# Nanobody replacements against a small PH domain-containing protein

The target is a PH domain-containing protein from the bacterial order Hyphomicrobiales; the sequence shown may be only one domain of it.

Target sequence: MDSISRYHLSAHEAGLWNVIDTTTGGPAEVEVDGKFMLLYKLPREEAEGWSRTLNAGLGAHRPSRAKP

The binder is a nanobody, a single antibody domain whose loops CDR1, CDR2 and CDR3 do most of the touching.

Starting binder: QVQLVESGGGLVQAGGSLRLSCAVSGRTSSIVLLGWFRQAPGKEREFVAGIWVDGGSTYVADSAKGRFTISRDNAKNSVYLQMDSLKPEDTALYYCAAYDLNLRRSRNGGLGWAYWGQGTQVTVSS

Residues are numbered sequentially along each chain, not by an antibody scheme. Every structure and every binding outcome here is computed from modeled complexes of the two proteins; none is measured.

The site on the target combines strands, including His8 to Glu13 and Glu29 to Leu38, with a glycine-rich loop, Thr24 to Pro27, and the nearby Tyr40 and Lys41. It offers greasy patches, exposed backbone and a few charges. In the starting model, binder Trp52 in CDR2 lies against target His12, Asn18, Ile20, Pro27 and Tyr40, and binder Asp54 forms a salt bridge with target Lys41. In CDR3, binder Arg104 pairs with target Glu29, while Trp113 reaches the backbone of target Thr24. This design is the first reference.

## Tyrosine 59 to arginine, glycine 109 to glutamate

The first mutant changes tyrosine 59 to arginine in CDR2 and glycine 109 to glutamate in CDR3. Swap in both and the binder ends up, by prediction, weaker than the reference, which stays. Tyr59 packs on target Ile20 and Gly25 and hydrogen-bonds to the Gly25 backbone. Arg59 lies against His8, Ile20 and Thr22 instead, losing that bond. Residue 109 only grazes the target either way. Losing the aromatic ring's contact with the glycine loop may contribute.

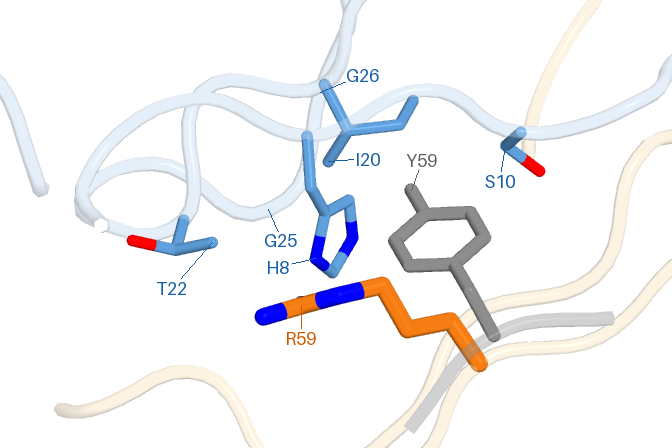
Tyrosine 59 to arginine, with the old side chain in gray, the new one in orange and target residues, including Ile20 and Gly25, in blue. These views use one predicted model apiece and draw its polar contacts as dashes; the text counts only contacts that most of the models share.

## Arginine 104 to phenylalanine, asparagine 108 to glycine

Both replacements sit in CDR3: arginine 104 to phenylalanine and asparagine 108 to glycine. Predicted binding call: improved relative to the reference, so this mutant becomes the new one. Arg104 has its salt bridge with target Glu29; Phe104 gives that up and packs on Glu29, Phe36, Met37 and Leu38. Asn108 packs on Phe36 and bonds through its backbone to Arg62, whereas Gly108 only skims Phe36. Elsewhere, binder Ser57 gains contact with His12 and Tyr99 gains Leu38, while Trp52 loses Ile20. A nonpolar ring plausibly suits this largely nonpolar patch, though the pair is not separated.

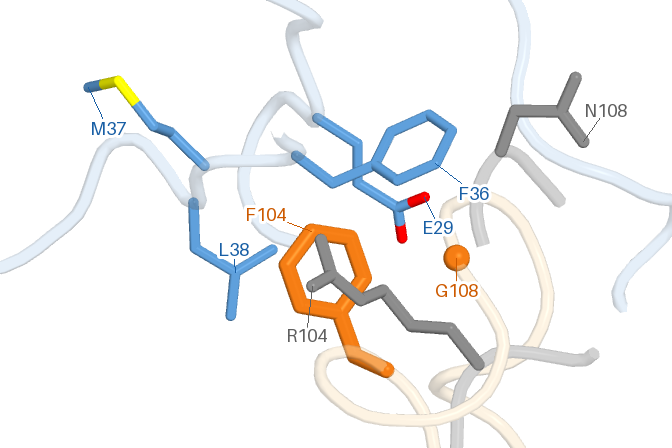
Arginine 104 to phenylalanine and asparagine 108 to glycine, the old binder laid onto the new pose, with target Glu29, Phe36, Met37 and Leu38.

## Serine 57 to tryptophan, glycine 109 to serine

This mutant takes serine 57 to tryptophan in CDR2 and glycine 109 to serine in CDR3. Its affinity probably sinks far below the reference, which is kept. Ser57 hydrogen-bonds to the backbone of target Ala11 and His12 and packs on His12. Trp57 keeps the His12 backbone bond and packs on both residues, but loses the bond to Ala11. Ser109 even gains a hydrogen bond to Glu29. These contacts don't account for so large a predicted drop; the sheer size of tryptophan is one possible cause.

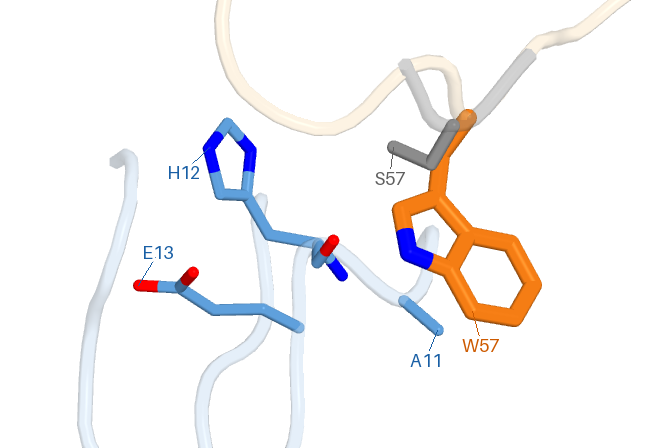
Serine 57 to tryptophan, beside target Ala11, His12 and Glu13.

## Leucine 33 to glutamine, tyrosine 99 to glycine

Here leucine 33 in CDR1 becomes glutamine and tyrosine 99 in CDR3 becomes glycine. With both in place, the binder is predicted to underperform the reference, which remains. Leu33 merely brushes the glycine loop, and Gln33 gains a hydrogen bond to the Gly25 backbone. Tyr99, however, packs on target Pro27 and Leu38 and hydrogen-bonds to Glu29; Gly99 holds nothing steadily. The pose shifts, so Trp52 regains Ser10 and Ile20 while Ser57 loses His12. The missing tyrosine side chain probably matters, but the shift blurs the reading.

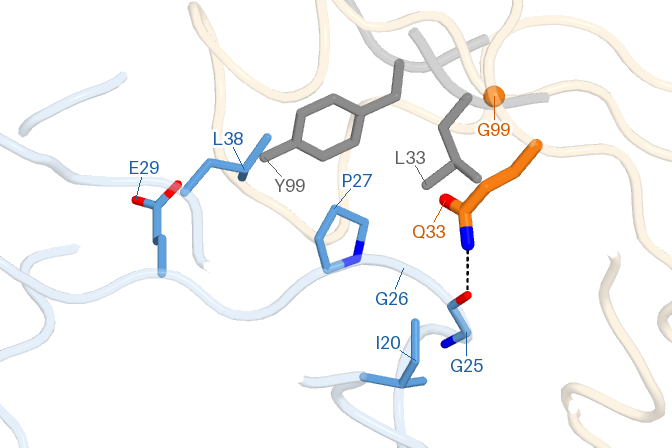
Leucine 33 to glutamine and tyrosine 99 to glycine, with target residues including Gly25, Pro27, Glu29 and Leu38.

## Tryptophan 52 to phenylalanine, glycine 110 to tyrosine

Tryptophan 52 in CDR2 goes to phenylalanine, and glycine 110 in CDR3 to tyrosine. Honestly, the mutant looks like a step backward in the prediction, and the reference stands. Phe52 keeps the packing of Trp52 on target His12, Asn18, Pro27 and Tyr40, and adds Ile20. Gly110 bonds through its own backbone to Glu29; Tyr110 loses that and packs on Arg65. Ser57 also stops packing on His12. The lost contacts lie mostly away from residue 52, so the bulk added at 110 may be the larger problem.

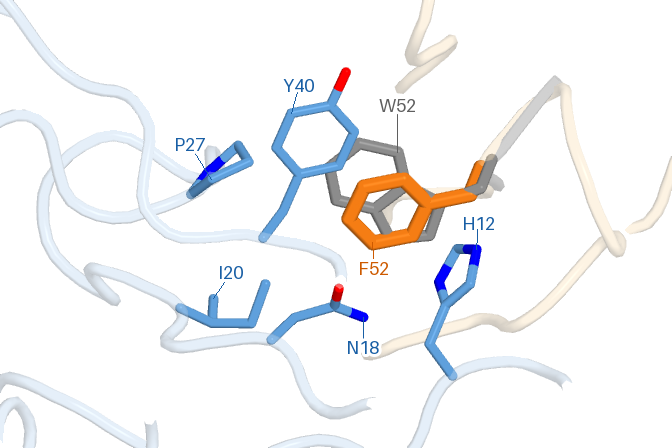
Tryptophan 52 to phenylalanine, with target His12, Asn18, Ile20, Pro27 and Tyr40.

## Tryptophan 52 to tyrosine, glycine 112 to lysine

Residue 52 changes again, tryptophan to tyrosine, together with glycine 112 to lysine in CDR3. Predicted binding affinity following these replacements turns out much lower, and the reference is unchanged. Tyr52 drops target Pro27 but touches Ile20. Lys112 turns a glancing contact with Glu29 into a salt bridge. Meanwhile Tyr59 loses its bond to the Gly25 backbone, and Trp113 no longer packs on Gly25. The loosened hold on the glycine loop may outweigh the added charge pair.

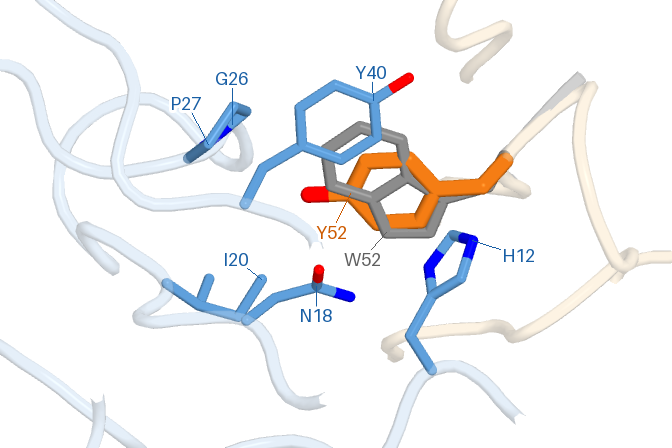
Tryptophan 52 to tyrosine, with target residues including His12, Ile20, Pro27 and Tyr40.

## Phenylalanine 104 to arginine, glycine 109 to threonine

Now phenylalanine 104 returns to arginine, alongside glycine 109 to threonine. Swap in the pair and the binder ends up a weaker one in the model, so the reference holds. Arg104 recovers the salt bridge with target Glu29 and still packs on Leu38, but gives up Phe36 and Met37. Thr109 makes only glancing contact, as Gly109 does. Val32 gains packing on Tyr40. The likeliest reason is that a charged chain covers the nonpolar patch less well than an aromatic ring.

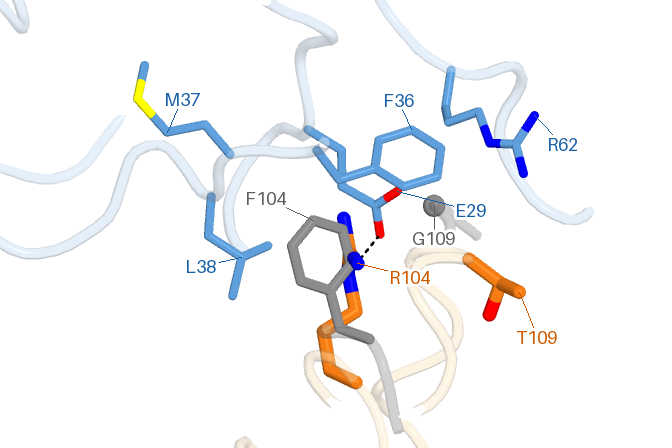
Phenylalanine 104 to arginine and glycine 109 to threonine, with target residues including Glu29, Phe36, Met37 and Leu38.

## Tyrosine 99 to isoleucine, tryptophan 113 to leucine

Two CDR3 aromatics are replaced, tyrosine 99 with isoleucine and tryptophan 113 with leucine. Predicted binding call: severely weakened relative to the reference, which stays. In the reference, Tyr99 packs on target Pro27 and Leu38 and bonds to Glu29, while Trp113 bonds to the Thr24 backbone and packs on Gly25 and Gly26. The mutant's placement is too uncertain to read new contacts. Neither aliphatic side chain can make a hydrogen bond, which may be part of the loss.

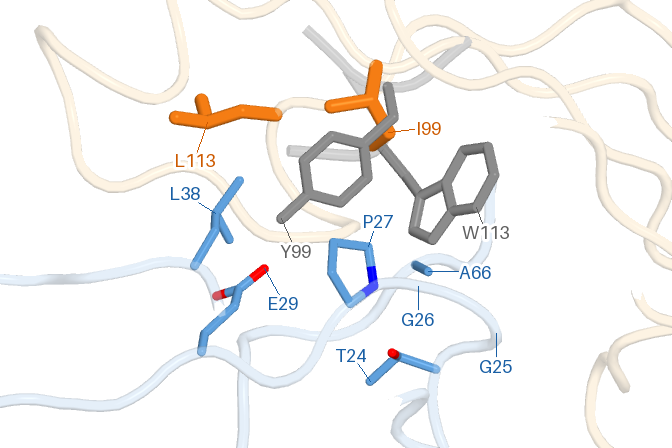
Tyrosine 99 to isoleucine and tryptophan 113 to leucine, the variant laid onto the earlier design's pose, with target residues including Thr24, Gly25, Pro27 and Glu29.

## Tyrosine 59 to arginine, tyrosine 99 to methionine

This mutant combines tyrosine 59 to arginine in CDR2 with tyrosine 99 to methionine in CDR3. Its affinity probably sinks far below the reference, which is retained. Two anchors are altered together: Tyr59 on target Ile20 and Gly25, and Tyr99 on Pro27, Leu38 and Glu29. The model gives no dependable pose, so what Arg59 and Met99 touch is unknown. Losing both aromatic side chains is a plausible cause, with no way to divide the blame.

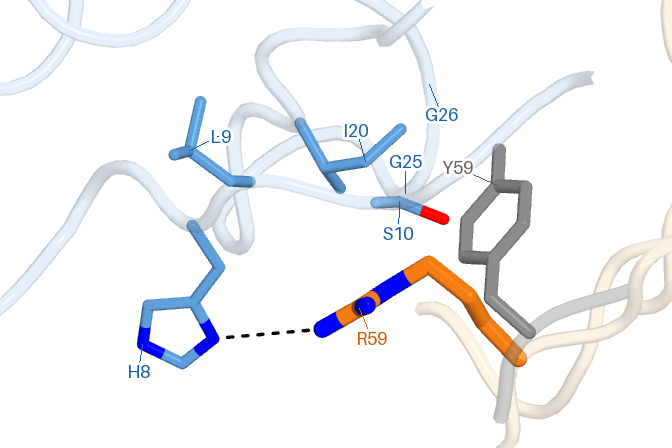
Tyrosine 59 to arginine, with target residues including His8, Ile20, Gly25 and Gly26.

## Tyrosine 59 to leucine, glycine 110 to leucine

Leucine replaces both tyrosine 59 in CDR2 and glycine 110 in CDR3. With these in place, the binder is predicted to underperform the reference by a wide margin, and the reference remains. Tyr59 supplies packing on target Ile20 and Gly25 plus a bond to the Gly25 backbone; Gly110 supplies a backbone bond to Glu29. Again the modeled placement can't be trusted, so the new contacts stay unknown. Leu59 is nonpolar but has no hydroxyl to replace tyrosine's hydrogen bond, a likely handicap.

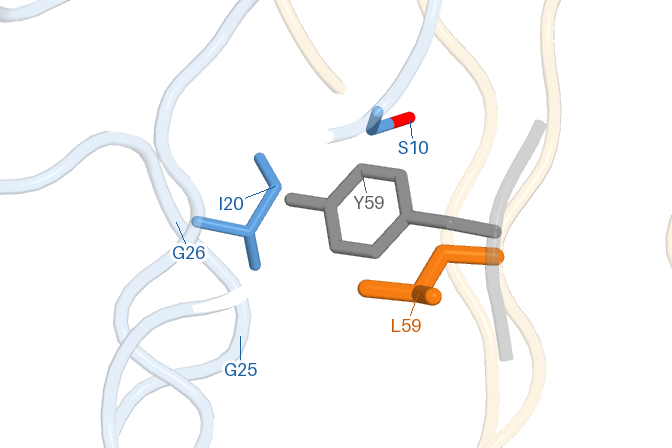
Tyrosine 59 to leucine, with target Ser10, Ile20, Gly25 and Gly26.

## Valine 32 to isoleucine, glycine 109 to proline

Valine 32 in CDR1 becomes isoleucine, and glycine 109 in CDR3 becomes proline. Honestly, the mutant looks like an improvement by prediction, and it becomes the reference. Val32 has no lasting contact in the previous reference; Ile32 packs on target Tyr40. Gly109 just grazes its surroundings, while Pro109 packs on Glu29 and Phe36. Both replacements add nonpolar surface where the target can use it, which probably helps, though their shares are unknown.

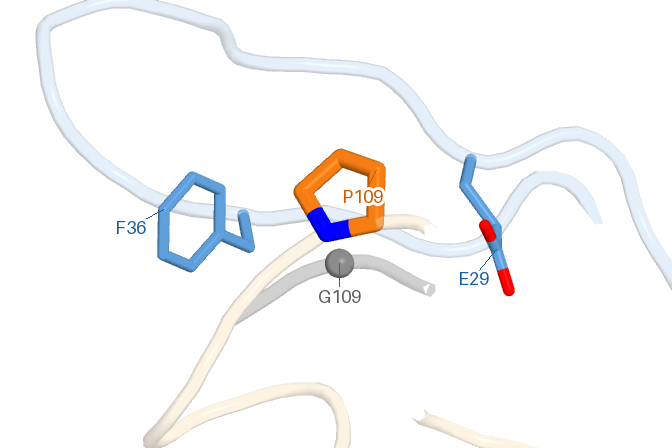
Glycine 109 to proline, with target Glu29 and Phe36.

## Leucine 101 to isoleucine, phenylalanine 104 to asparagine

In CDR3, leucine 101 changes to isoleucine and phenylalanine 104 to asparagine. Predicted binding affinity following the pair turns out lower, leaving the reference in place. Ile101 keeps target Leu38 and adds Tyr40. Asn104 retains only Leu38, letting go of Glu29, Phe36 and Met37. Pro109 also loses Glu29, though Trp52 gains Ser10 and Ile20. A small polar side chain is probably a poor substitute for the ring on this patch.

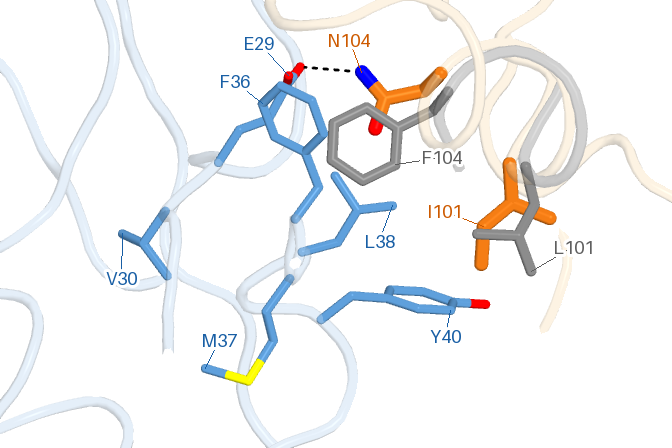
Leucine 101 to isoleucine and phenylalanine 104 to asparagine, with target residues including Glu29, Phe36, Leu38 and Tyr40.

## Tryptophan 52 to serine, glycine 108 to leucine

Tryptophan 52 in CDR2 is cut down to serine, while glycine 108 in CDR3 grows to leucine. Swap in both and the binder ends up a far weaker one, by prediction; the reference stays. Trp52 covers target His12, Asn18, Pro27 and Tyr40, whereas Gly108 only brushes Phe36. No reliable pose emerges to show what replaces them. Serine is much too small to cover what tryptophan covers, a probable reason for much of the loss.

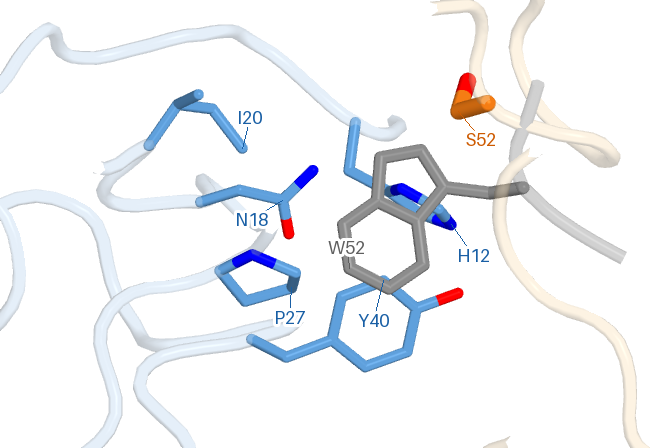
Tryptophan 52 to serine, with target His12, Asn18, Ile20, Pro27 and Tyr40.

## Glycine 55 to serine, glycine 56 to aspartate

Two neighboring CDR2 glycines change, glycine 55 to serine and glycine 56 to aspartate. Predicted binding call: improved relative to the reference, so the mutant takes its place. Gly55 has no steady contact, but Ser55 packs on target His12 and hydrogen-bonds to both its backbone and its side chain. Residue 56 touches nothing steadily before or after. Asp54 trades a backbone bond to His12 for a side-chain one, and Ser57 gains the Ala11 backbone. The small polar Ser55 probably helps; any effect of Asp56 is unresolved.

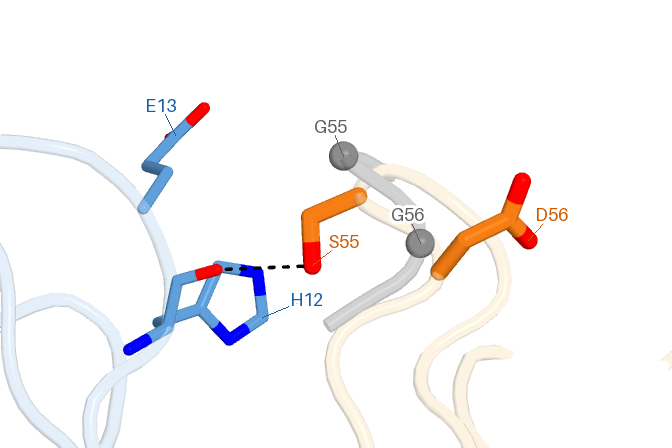
Glycine 55 to serine and glycine 56 to aspartate, with target His12 and Glu13.

## Isoleucine 32 to tryptophan, serine 55 to threonine

Isoleucine 32 in CDR1 becomes tryptophan, and serine 55 in CDR2 becomes threonine. The mutant's affinity probably sinks below the reference, which is kept. Ile32 packs on target Tyr40, but Trp32 finds no steady partner. Thr55 keeps the bond to the His12 backbone and adds packing on Glu13, yet loses the bond to the His12 side chain. Pro109 also loses Glu29. Tryptophan may simply be too large for position 32.

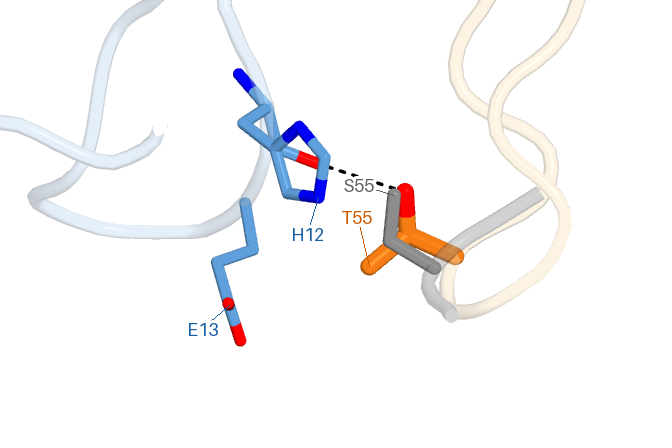
Serine 55 to threonine, with target His12 and Glu13.

## Serine 55 to phenylalanine, proline 109 to serine

Serine 55 in CDR2 goes to phenylalanine, and proline 109 in CDR3 to serine. With both in place, the binder is predicted to underperform the reference, which stands. Phe55 packs on target His12 and Glu13 but loses both hydrogen bonds to His12. Ser109 gains a hydrogen bond to Glu29 while giving up the packing on Glu29 and Phe36. Phenylalanine's inability to replace serine's side-chain hydrogen bonds is a likely factor.

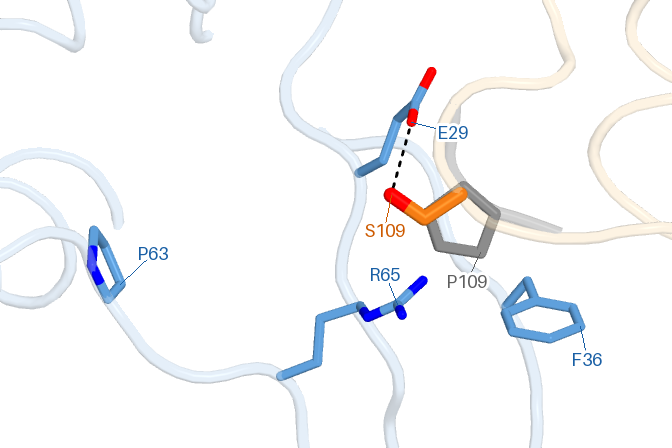
Proline 109 to serine, with target Glu29, Phe36, Pro63 and Arg65.

## The best design and what this target wants

The overall best is the mutant carrying serine 55 and aspartate 56, together with the earlier isoleucine 32, phenylalanine 104, glycine 108 and proline 109. It is predicted to bind far better than the starting design.

Final binder: QVQLVESGGGLVQAGGSLRLSCAVSGRTSSIILLGWFRQAPGKEREFVAGIWVDSDSTYVADSAKGRFTISRDNAKNSVYLQMDSLKPEDTALYYCAAYDLNLFRSRGPGLGWAYWGQGTQVTVSS

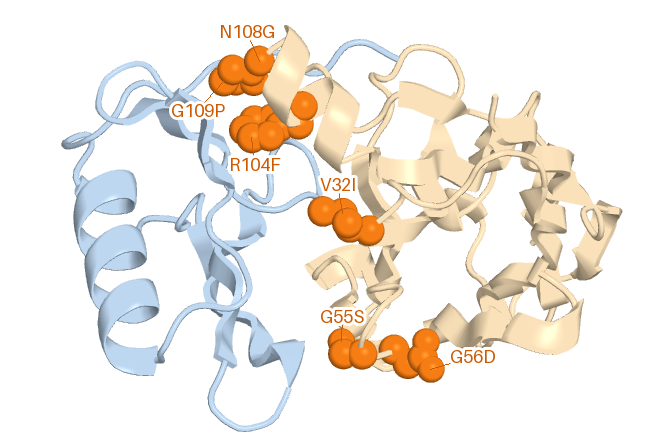
The whole final complex, target in pale blue and binder in pale orange, with side chains that differ from the start shown as orange spheres.

The predictions favor a broad aromatic hold. Position 52 wants tryptophan across His12, Asn18, Pro27 and Tyr40: phenylalanine, tyrosine and serine all come with losses, each beside a second replacement. Tyrosines 59 and 99 pair ring contact with hydrogen bonds, and no tested substitute keeps pace. Trp113 looks worth keeping on the glycine loop, on thinner evidence.

Position 104 favors phenylalanine on the patch formed by Glu29, Phe36, Met37 and Leu38; arginine's salt bridge and asparagine's polarity seem poorer matches. Proline at 109 and isoleucine at 32 arrive together in an improved mutant, so their separate value is open, but serine, threonine and glutamate at 109 and tryptophan at 32 appear only in weaker ones.

Facing His12, position 55 favors a small hydroxyl side chain, with serine ahead of threonine and phenylalanine in these pairings. Position 57 also seems best left as serine. Gly110 is best left alone, since both bulky substitutes accompany losses. The main things to avoid are trading aromatic anchors for flexible or small side chains, crowding the tight spots, and counting on one new charge pair or hydrogen bond to repay lost packing.